Mutating a nanobody against an ATP-grasp domain-containing protein

The target is an ATP-grasp domain-containing protein from the Terrabacteria group, possibly just one domain of it.

Target sequence: MSYKNTFILISEDSPVESAVIPMSRKEKATIASIEYELIYNNPYKYTQDDVQFQTYVIKNEIESDQLDELREQFFSKPKACFRASPLVKKYGWGIHYNEEGKVSIYEMNSRPYHQFLHSDETTILKGMRSKRK

Starting nanobody binder, numbered sequentially: QVQLVESGGGLVQAGGSLRLSCAASGRIRSILYMGWFRQAPGKERDIVAAIILFDDGTYYADSVKGRFTISRDNAKNTVYLQMNSLKPEDTAVYYCNANLFLRRPDTGYNSWGQGTQVTVSS

A model of the two together, with the target as the first chain:
Amino acid sequence: MSYKNTFILISEDSPVESAVIPMSRKEKATIASIEYELIYNNPYKYTQDDVQFQTYVIKNEIESDQLDELREQFFSKPKACFRASPLVKKYGWGIHYNEEGKVSIYEMNSRPYHQFLHSDETTILKGMRSKRK
Amino acid sequence: QVQLVESGGGLVQAGGSLRLSCAASGRIRSILYMGWFRQAPGKERDIVAAIILFDDGTYYADSVKGRFTISRDNAKNTVYLQMNSLKPEDTAVYYCNANLFLRRPDTGYNSWGQGTQVTVSS
């Protein structure tokens, strides 16, 4: 299930003062860096499910000849929504879902970020906390 | 890593066409893009075209839009660049590229072919 016309704010316990581009430091790409690449360079092209599945495929290097069946299996169990994404929890990127449920990201403290926050037409959610209080 | 084997370069008259191919092997599922960069003498290596392996979406530099077409075969391990209406300005070494981060070469996910010369004469 995906949100529509919704903006996920950075988490209350976010450790950053401004948006940070996620970087992979070793030979393995991180979830954050893959999600960032998919969404930032493809605004409003993909749904949350598309991004989550493609991130799974890339991170685990999965062969493409069984992707349709694998996608059904991947979503046969509940997945956390983007309130749990490292982009909102750790890197300072708000996530917007348009009317079709397709996503883009916006830097904390940016003009578009504040415009969504003040919009009467947009549902506002907070990113999940990384630590309990 | 990904291994890349290019072919199809050569000499052609202005207005002519060439087709480059690039076969990929190795850790193909660790990358998101395949594409082509080119480097003219004395210039930096610039993106020409890329294809998103997830859904075959394409990206083109403004200088080649409408003239060049990137595609891949049914096996999805070979990428082609069809170059039409070639101009002398297209003369360069063309490099096949596989990467996860299209414009960020600072990761271990950026593999290059050996390059193939394309020369467009007046």

All structures here are computer models, and all binding outcomes are predictions rather than measurements.

Does mutating the binder's Arg29 to Phe, Leu102 to Asn and Arg104 to Tyr help or hurt binding?

Result: It is predicted to hurt badly. In CDR1, Arg29 forms a salt bridge with target Glu63, which Phe cannot. In CDR3, Arg104 hydrogen-bonds to the backbone of target Pro22, and Leu102 grazes target Glu37. The mutant has no reliable pose, so its contacts are unknown.

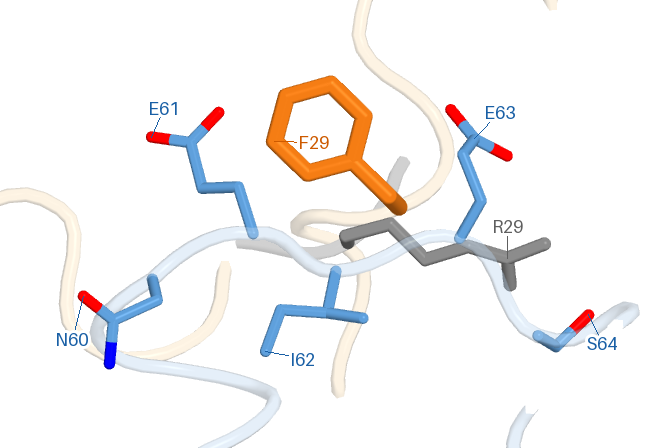
Arg29 to Phe overlaid on the earlier pose near target Glu61 and Glu63, with old side chain gray, new orange and target blue. Here and below, any dashes link polar atoms that lie close in one sampled model; the text goes by what most predictions agree on, which may be fewer bonds.

What affinity change is expected from Asp55 to Tyr with Asp106 to Phe?

Result: A large predicted decrease, with no dependable pose. Asp55 in CDR2 pairs with target Lys45 and hydrogen-bonds to target Tyr46, whereas Asp106 in CDR3 has no steady contact. Losing that charge pair is a plausible cause.

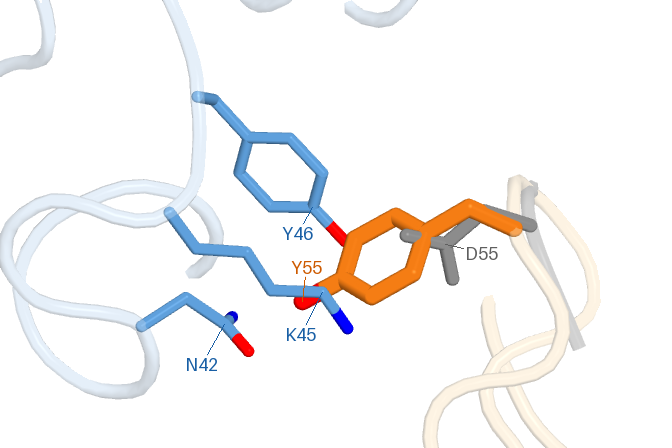
Asp55 to Tyr overlaid on the earlier pose near target Lys45 and Tyr46.

Does Arg29 to Ser with Asp56 to Gly raise, lower or preserve binding?

Result: It roughly preserves predicted binding. Ser29 gives up the salt bridge but hydrogen-bonds to target Glu63 and the backbone of target Glu61, which may compensate. Binder position 56 makes no steady contact either way. The starting design remains the best so far.

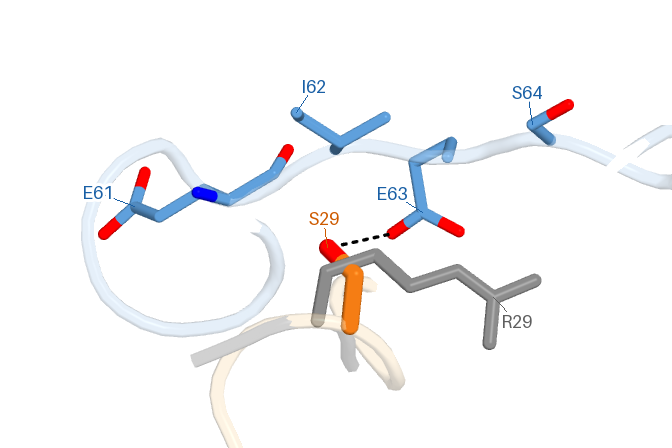
Arg29 to Ser near target Glu61 and Glu63.

If we introduce Arg29 to Pro and Phe54 to Leu, should the binder improve?

Result: No, expect a steep decline, with no convincing pose. Proline cannot donate hydrogen bonds as Arg29 and Ser29 do. Leu also removes the CDR2 ring that rests against target Tyr46, Asp50 and Gln54. Either could matter.

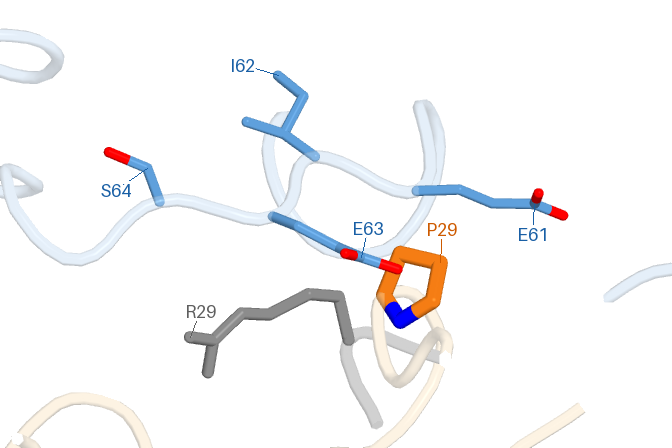
Arg29 to Pro near target Glu61, Ile62 and Glu63.

What consequence do Ser30 to Asn, Asp55 to Ser and Tyr109 to Phe have for binding?

Result: Modeled binding becomes much weaker, and the pose is uncertain. Ser30 lies against target Glu61, and Tyr109 in CDR3 hydrogen-bonds to the backbone of target Lys28 and Ala29. The mutant enlarges the first, strips the hydroxyl from the second and removes the charge facing target Lys45.

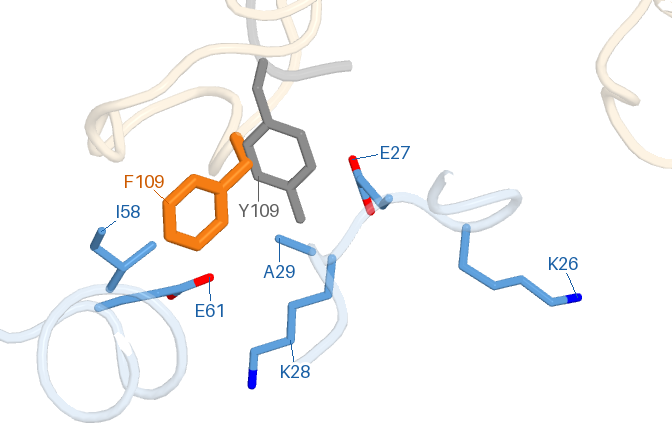
Tyr109 to Phe near target Lys28 and Ala29.

By our best estimate, do Tyr33 to Glu, Leu100 to Phe and Tyr109 to Asp strengthen, weaken or preserve binding?

Result: They greatly weaken predicted binding, leaving no trustworthy pose. Tyr33 in CDR1 hydrogen-bonds to target Glu37, which would probably repel Glu. Phe100 might crowd target Ile58, which Leu100 touches, and Asp109 lacks the ring that covers target Lys28 and Ala29.

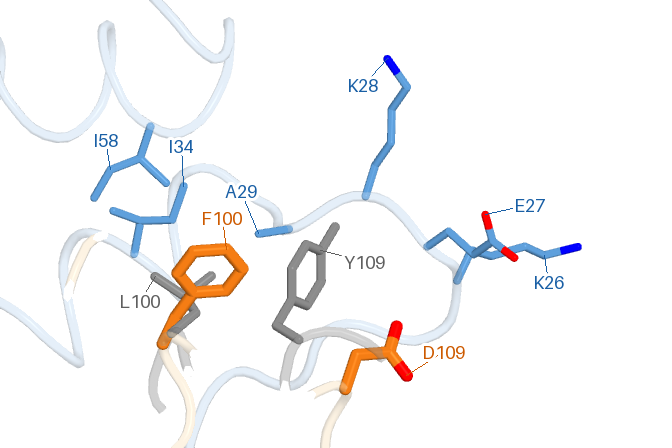
Tyr109 to Asp and Leu100 to Phe overlaid on the earlier pose near target Lys28, Ala29 and Ile58.

Does Leu32 to Val with Asp106 to Ile help or hurt?

Result: It hurts predicted binding severely, and no clear pose emerges. Leu32 in CDR1 meets the hydrophobic helix residues Leu38 and Ile58 of the target, and the shorter Val may not reach them. However, both mutants that replace the binder's Asp106 fare poorly, so it may matter indirectly.

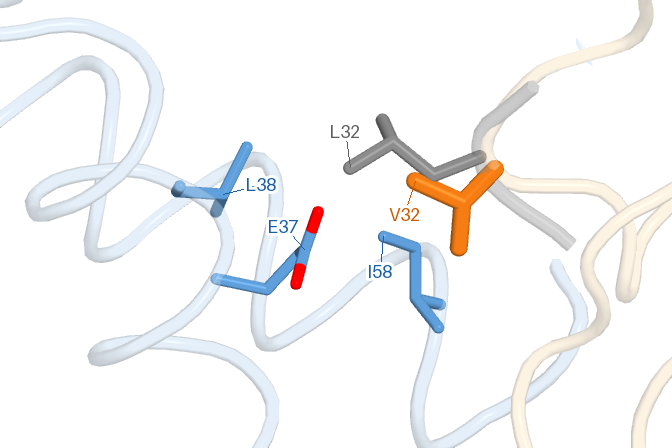
Leu32 to Val overlaid on the earlier pose near target Leu38 and Ile58.

What affinity change is expected from Arg29 to Pro, Phe54 to Leu and Arg104 to Gly?

Result: A large predicted decrease, without a reliable pose. The first two mutations already fare poorly together. Removing the side chain that reaches target Pro22 brings no rescue.

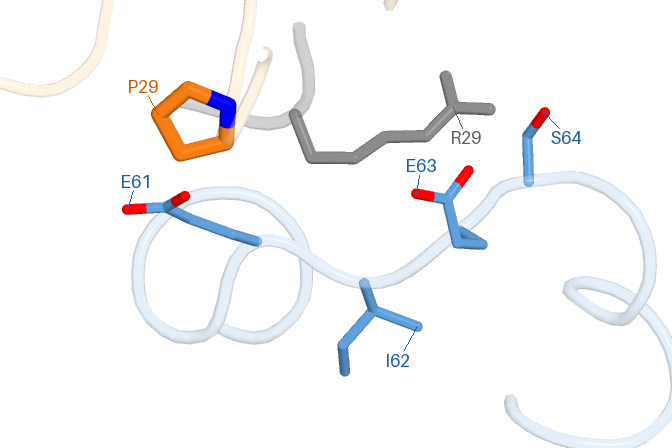
Arg29 to Pro overlaid on the earlier pose near target Glu61 and Glu63.

Do Arg29 to Tyr, Leu100 to Ala and Arg104 to Met raise, lower or preserve binding?

Result: They sharply lower predicted binding, and the pose is unresolved. A ring again replaces the arginine beside the target's acidic loop, Ala100 probably falls short of target Ile58, and Met104 cannot donate arginine's hydrogen bond. Their effects cannot be separated.

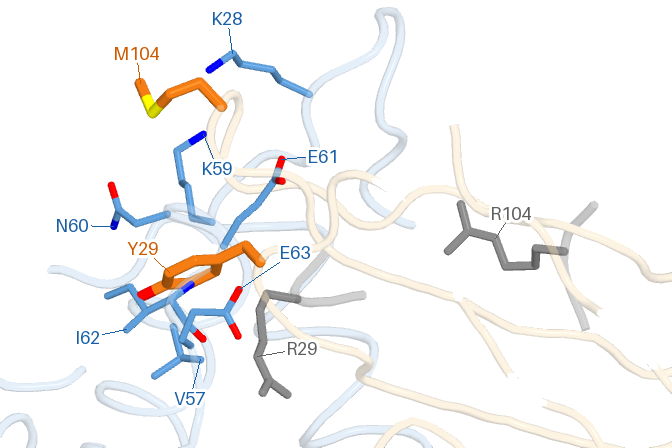
Arg29 to Tyr and Arg104 to Met overlaid on the earlier pose near target Lys28, Glu61 and Glu63.

If we introduce Ile52 to Leu, Phe54 to Tyr and Asp55 to Glu, should the binder improve?

Result: No, expect a large decline, with no dependable pose. Ile52 only brushes target Asn42, Lys45 and Tyr46. Tyr54 adds a hydroxyl and Glu55 keeps its charge but is longer, so this CDR2 site may demand a precise fit.

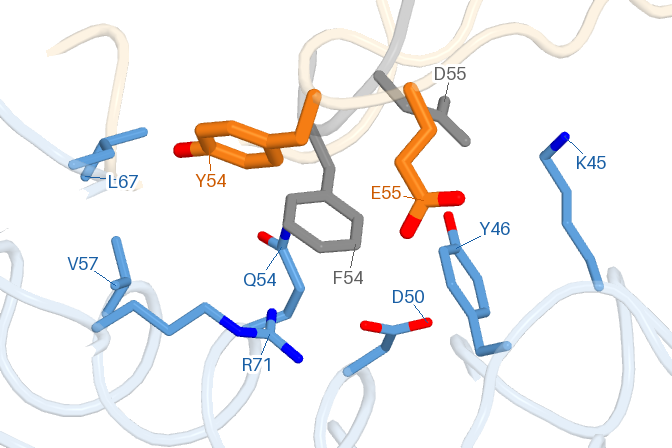
Asp55 to Glu and Phe54 to Tyr near target Lys45, Tyr46 and Gln54.

What consequence do Tyr33 to Lys, Asp55 to Tyr and Gly57 to Ser have for binding?

Result: Predicted binding becomes far weaker, with no convincing pose. Lys33 could pair with target Glu37, but Tyr55 gives up the salt bridge to target Lys45. Ser57 adds bulk where glycine skims that same lysine.

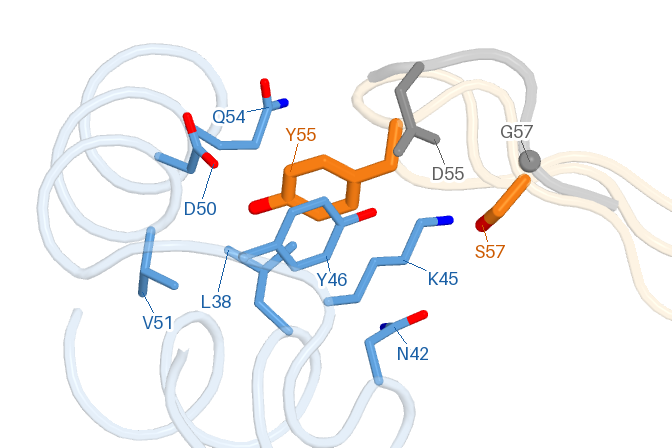
Asp55 to Tyr and Gly57 to Ser overlaid on the earlier pose near target Lys45 and Tyr46.

By our best estimate, does Ile31 to Arg with Tyr33 to Arg strengthen, weaken or preserve binding?

Result: It strengthens predicted binding. Arg33 replaces tyrosine's hydrogen bond to target Glu37 with a salt bridge. That may explain the gain, though it is never tested apart from position 31, which has no steady contact before or after. Elsewhere, binder Phe101 gains contact with target Ala29, Phe54 and Asp55 stop leaning on target Tyr46, and Tyr109 loses its hydrogen bond to target Lys28. Both mutations carry forward in the new best design so far.

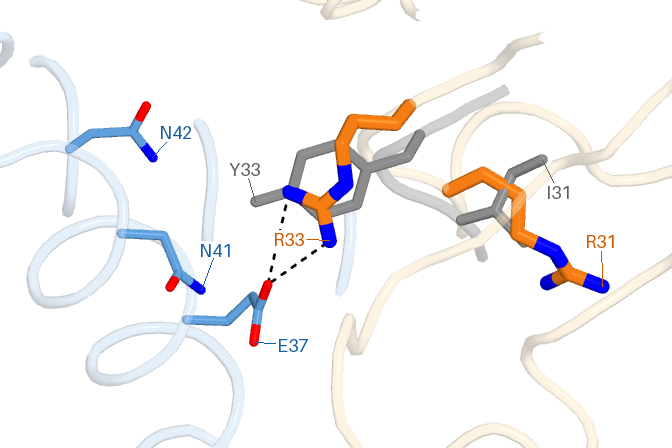
Tyr33 to Arg and Ile31 to Arg near target Glu37, Asn41 and Asn42.

Does Phe54 to Leu with Tyr109 to Gly help or hurt?

Result: It is predicted to hurt greatly, leaving the pose uncertain. Phe54 now sits against target Phe53 and Gln54, while Tyr109 covers target Lys28 and Ala29 and hydrogen-bonds to the nearby backbone. Losing both rings probably sacrifices too much contact.

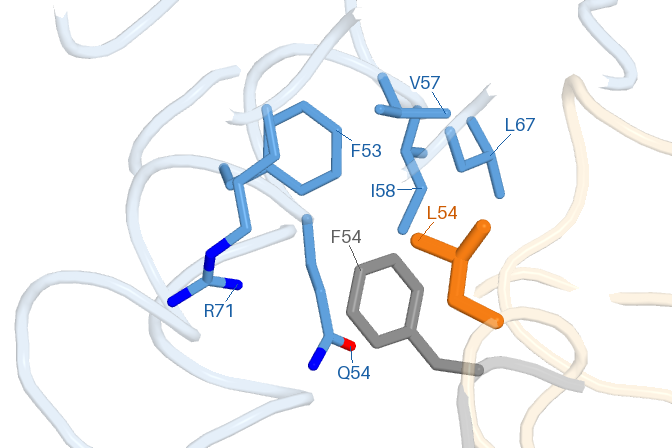
Phe54 to Leu near target Phe53 and Gln54.

What affinity change is expected from Arg29 to Thr with Arg104 to Leu?

Result: A large predicted decrease, with no clear pose. Arg29 now spans target Val57, Glu61 to Glu63 and Leu67, and hydrogen-bonds to the backbone of target Ser64. Thr is too short for that, though the earlier Ser mutant shows that length is not everything. Arg104 now touches target Met23, and the effect of Leu there is unclear.

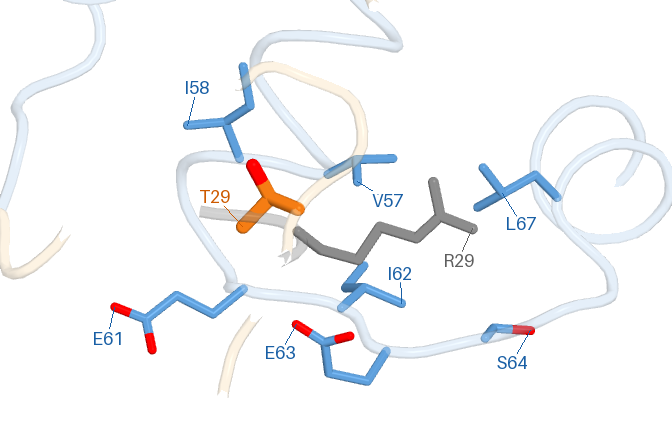
Arg29 to Thr overlaid on the earlier pose near target Glu63, Ser64 and Leu67.

Do Ile28 to Thr, Ile52 to Leu and Arg104 to Ile raise, lower or preserve binding?

Result: They raise predicted binding. Leu52 settles against target Lys45, which Ile only brushed, and Ile104 keeps the contact with target Met23, a suitable hydrophobic partner. Binder Phe54 also gains contact with target Leu67. Position 28 in CDR1 loses its backbone hydrogen bond to target Glu63, so not every mutation necessarily helps. All three carry forward in the new best design so far.

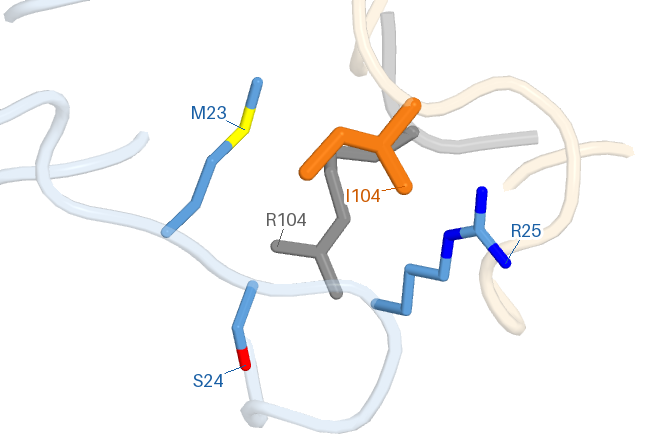
Arg104 to Ile near target Met23, Ser24 and Arg25.

If we introduce Arg29 to Lys, Phe101 to Asn and Ile104 to Asp, should the binder improve?

Result: No, expect a severe decline, without a trustworthy pose. Lys29 keeps the charge but offers fewer hydrogen-bond donors. Asn101 loses the CDR3 ring lying on target Ala29, Ser33 and Glu37, and Asp104 puts a charge beside target Met23. Any of these could contribute.

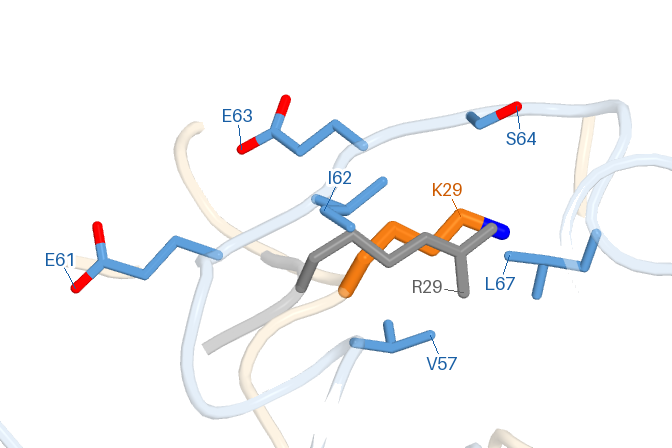
Arg29 to Lys near target Glu61, Glu63 and Ser64.

The best design overall carries Ile28 to Thr, Ile31 to Arg, Tyr33 to Arg, Ile52 to Leu and Arg104 to Ile. It is predicted to bind far better than the start, with moderate confidence in its interface.

Final sequence: QVQLVESGGGLVQAGGSLRLSCAASGRTRSRLRMGWFRQAPGKERDIVAAILLFDDGTYYADSVKGRFTISRDNAKNTVYLQMNSLKPEDTAVYYCNANLFLRIPDTGYNSWGQGTQVTVSS

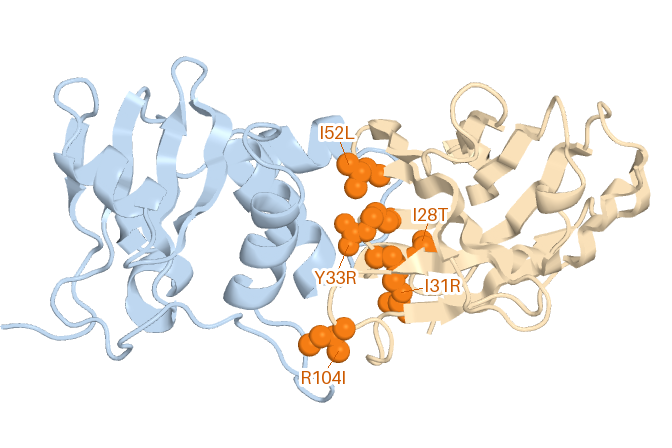
The final complex, with target pale blue, binder pale orange and mutated side chains as orange spheres.

For this target, the predictions favor matched charges: binder Arg27 with target Glu61, Arg33 with target Glu37, and Asp55 with target Lys45. Beside the target's acidic loop, binder position 29 suits Arg, or Ser as a hydrogen-bonding alternative.

They also favor hydrophobic contact: binder Leu32 on target Leu38, Leu100 on target Ile58, Leu52 along target Lys45 and Ile104 on target Met23. Aromatic rings suit binder Phe54 against target Val57, Ile58 and Leu67, Phe101 against target Ser33 and Glu37, and Tyr109 against target Lys28 and Ala29.

The predictions argue against replacing the binder's Asp55 or these rings, shortening Leu32, putting a ring or proline at 29, or placing an acid at 33 or 104. Every mutant combines mutations, so each of these preferences remains an inference.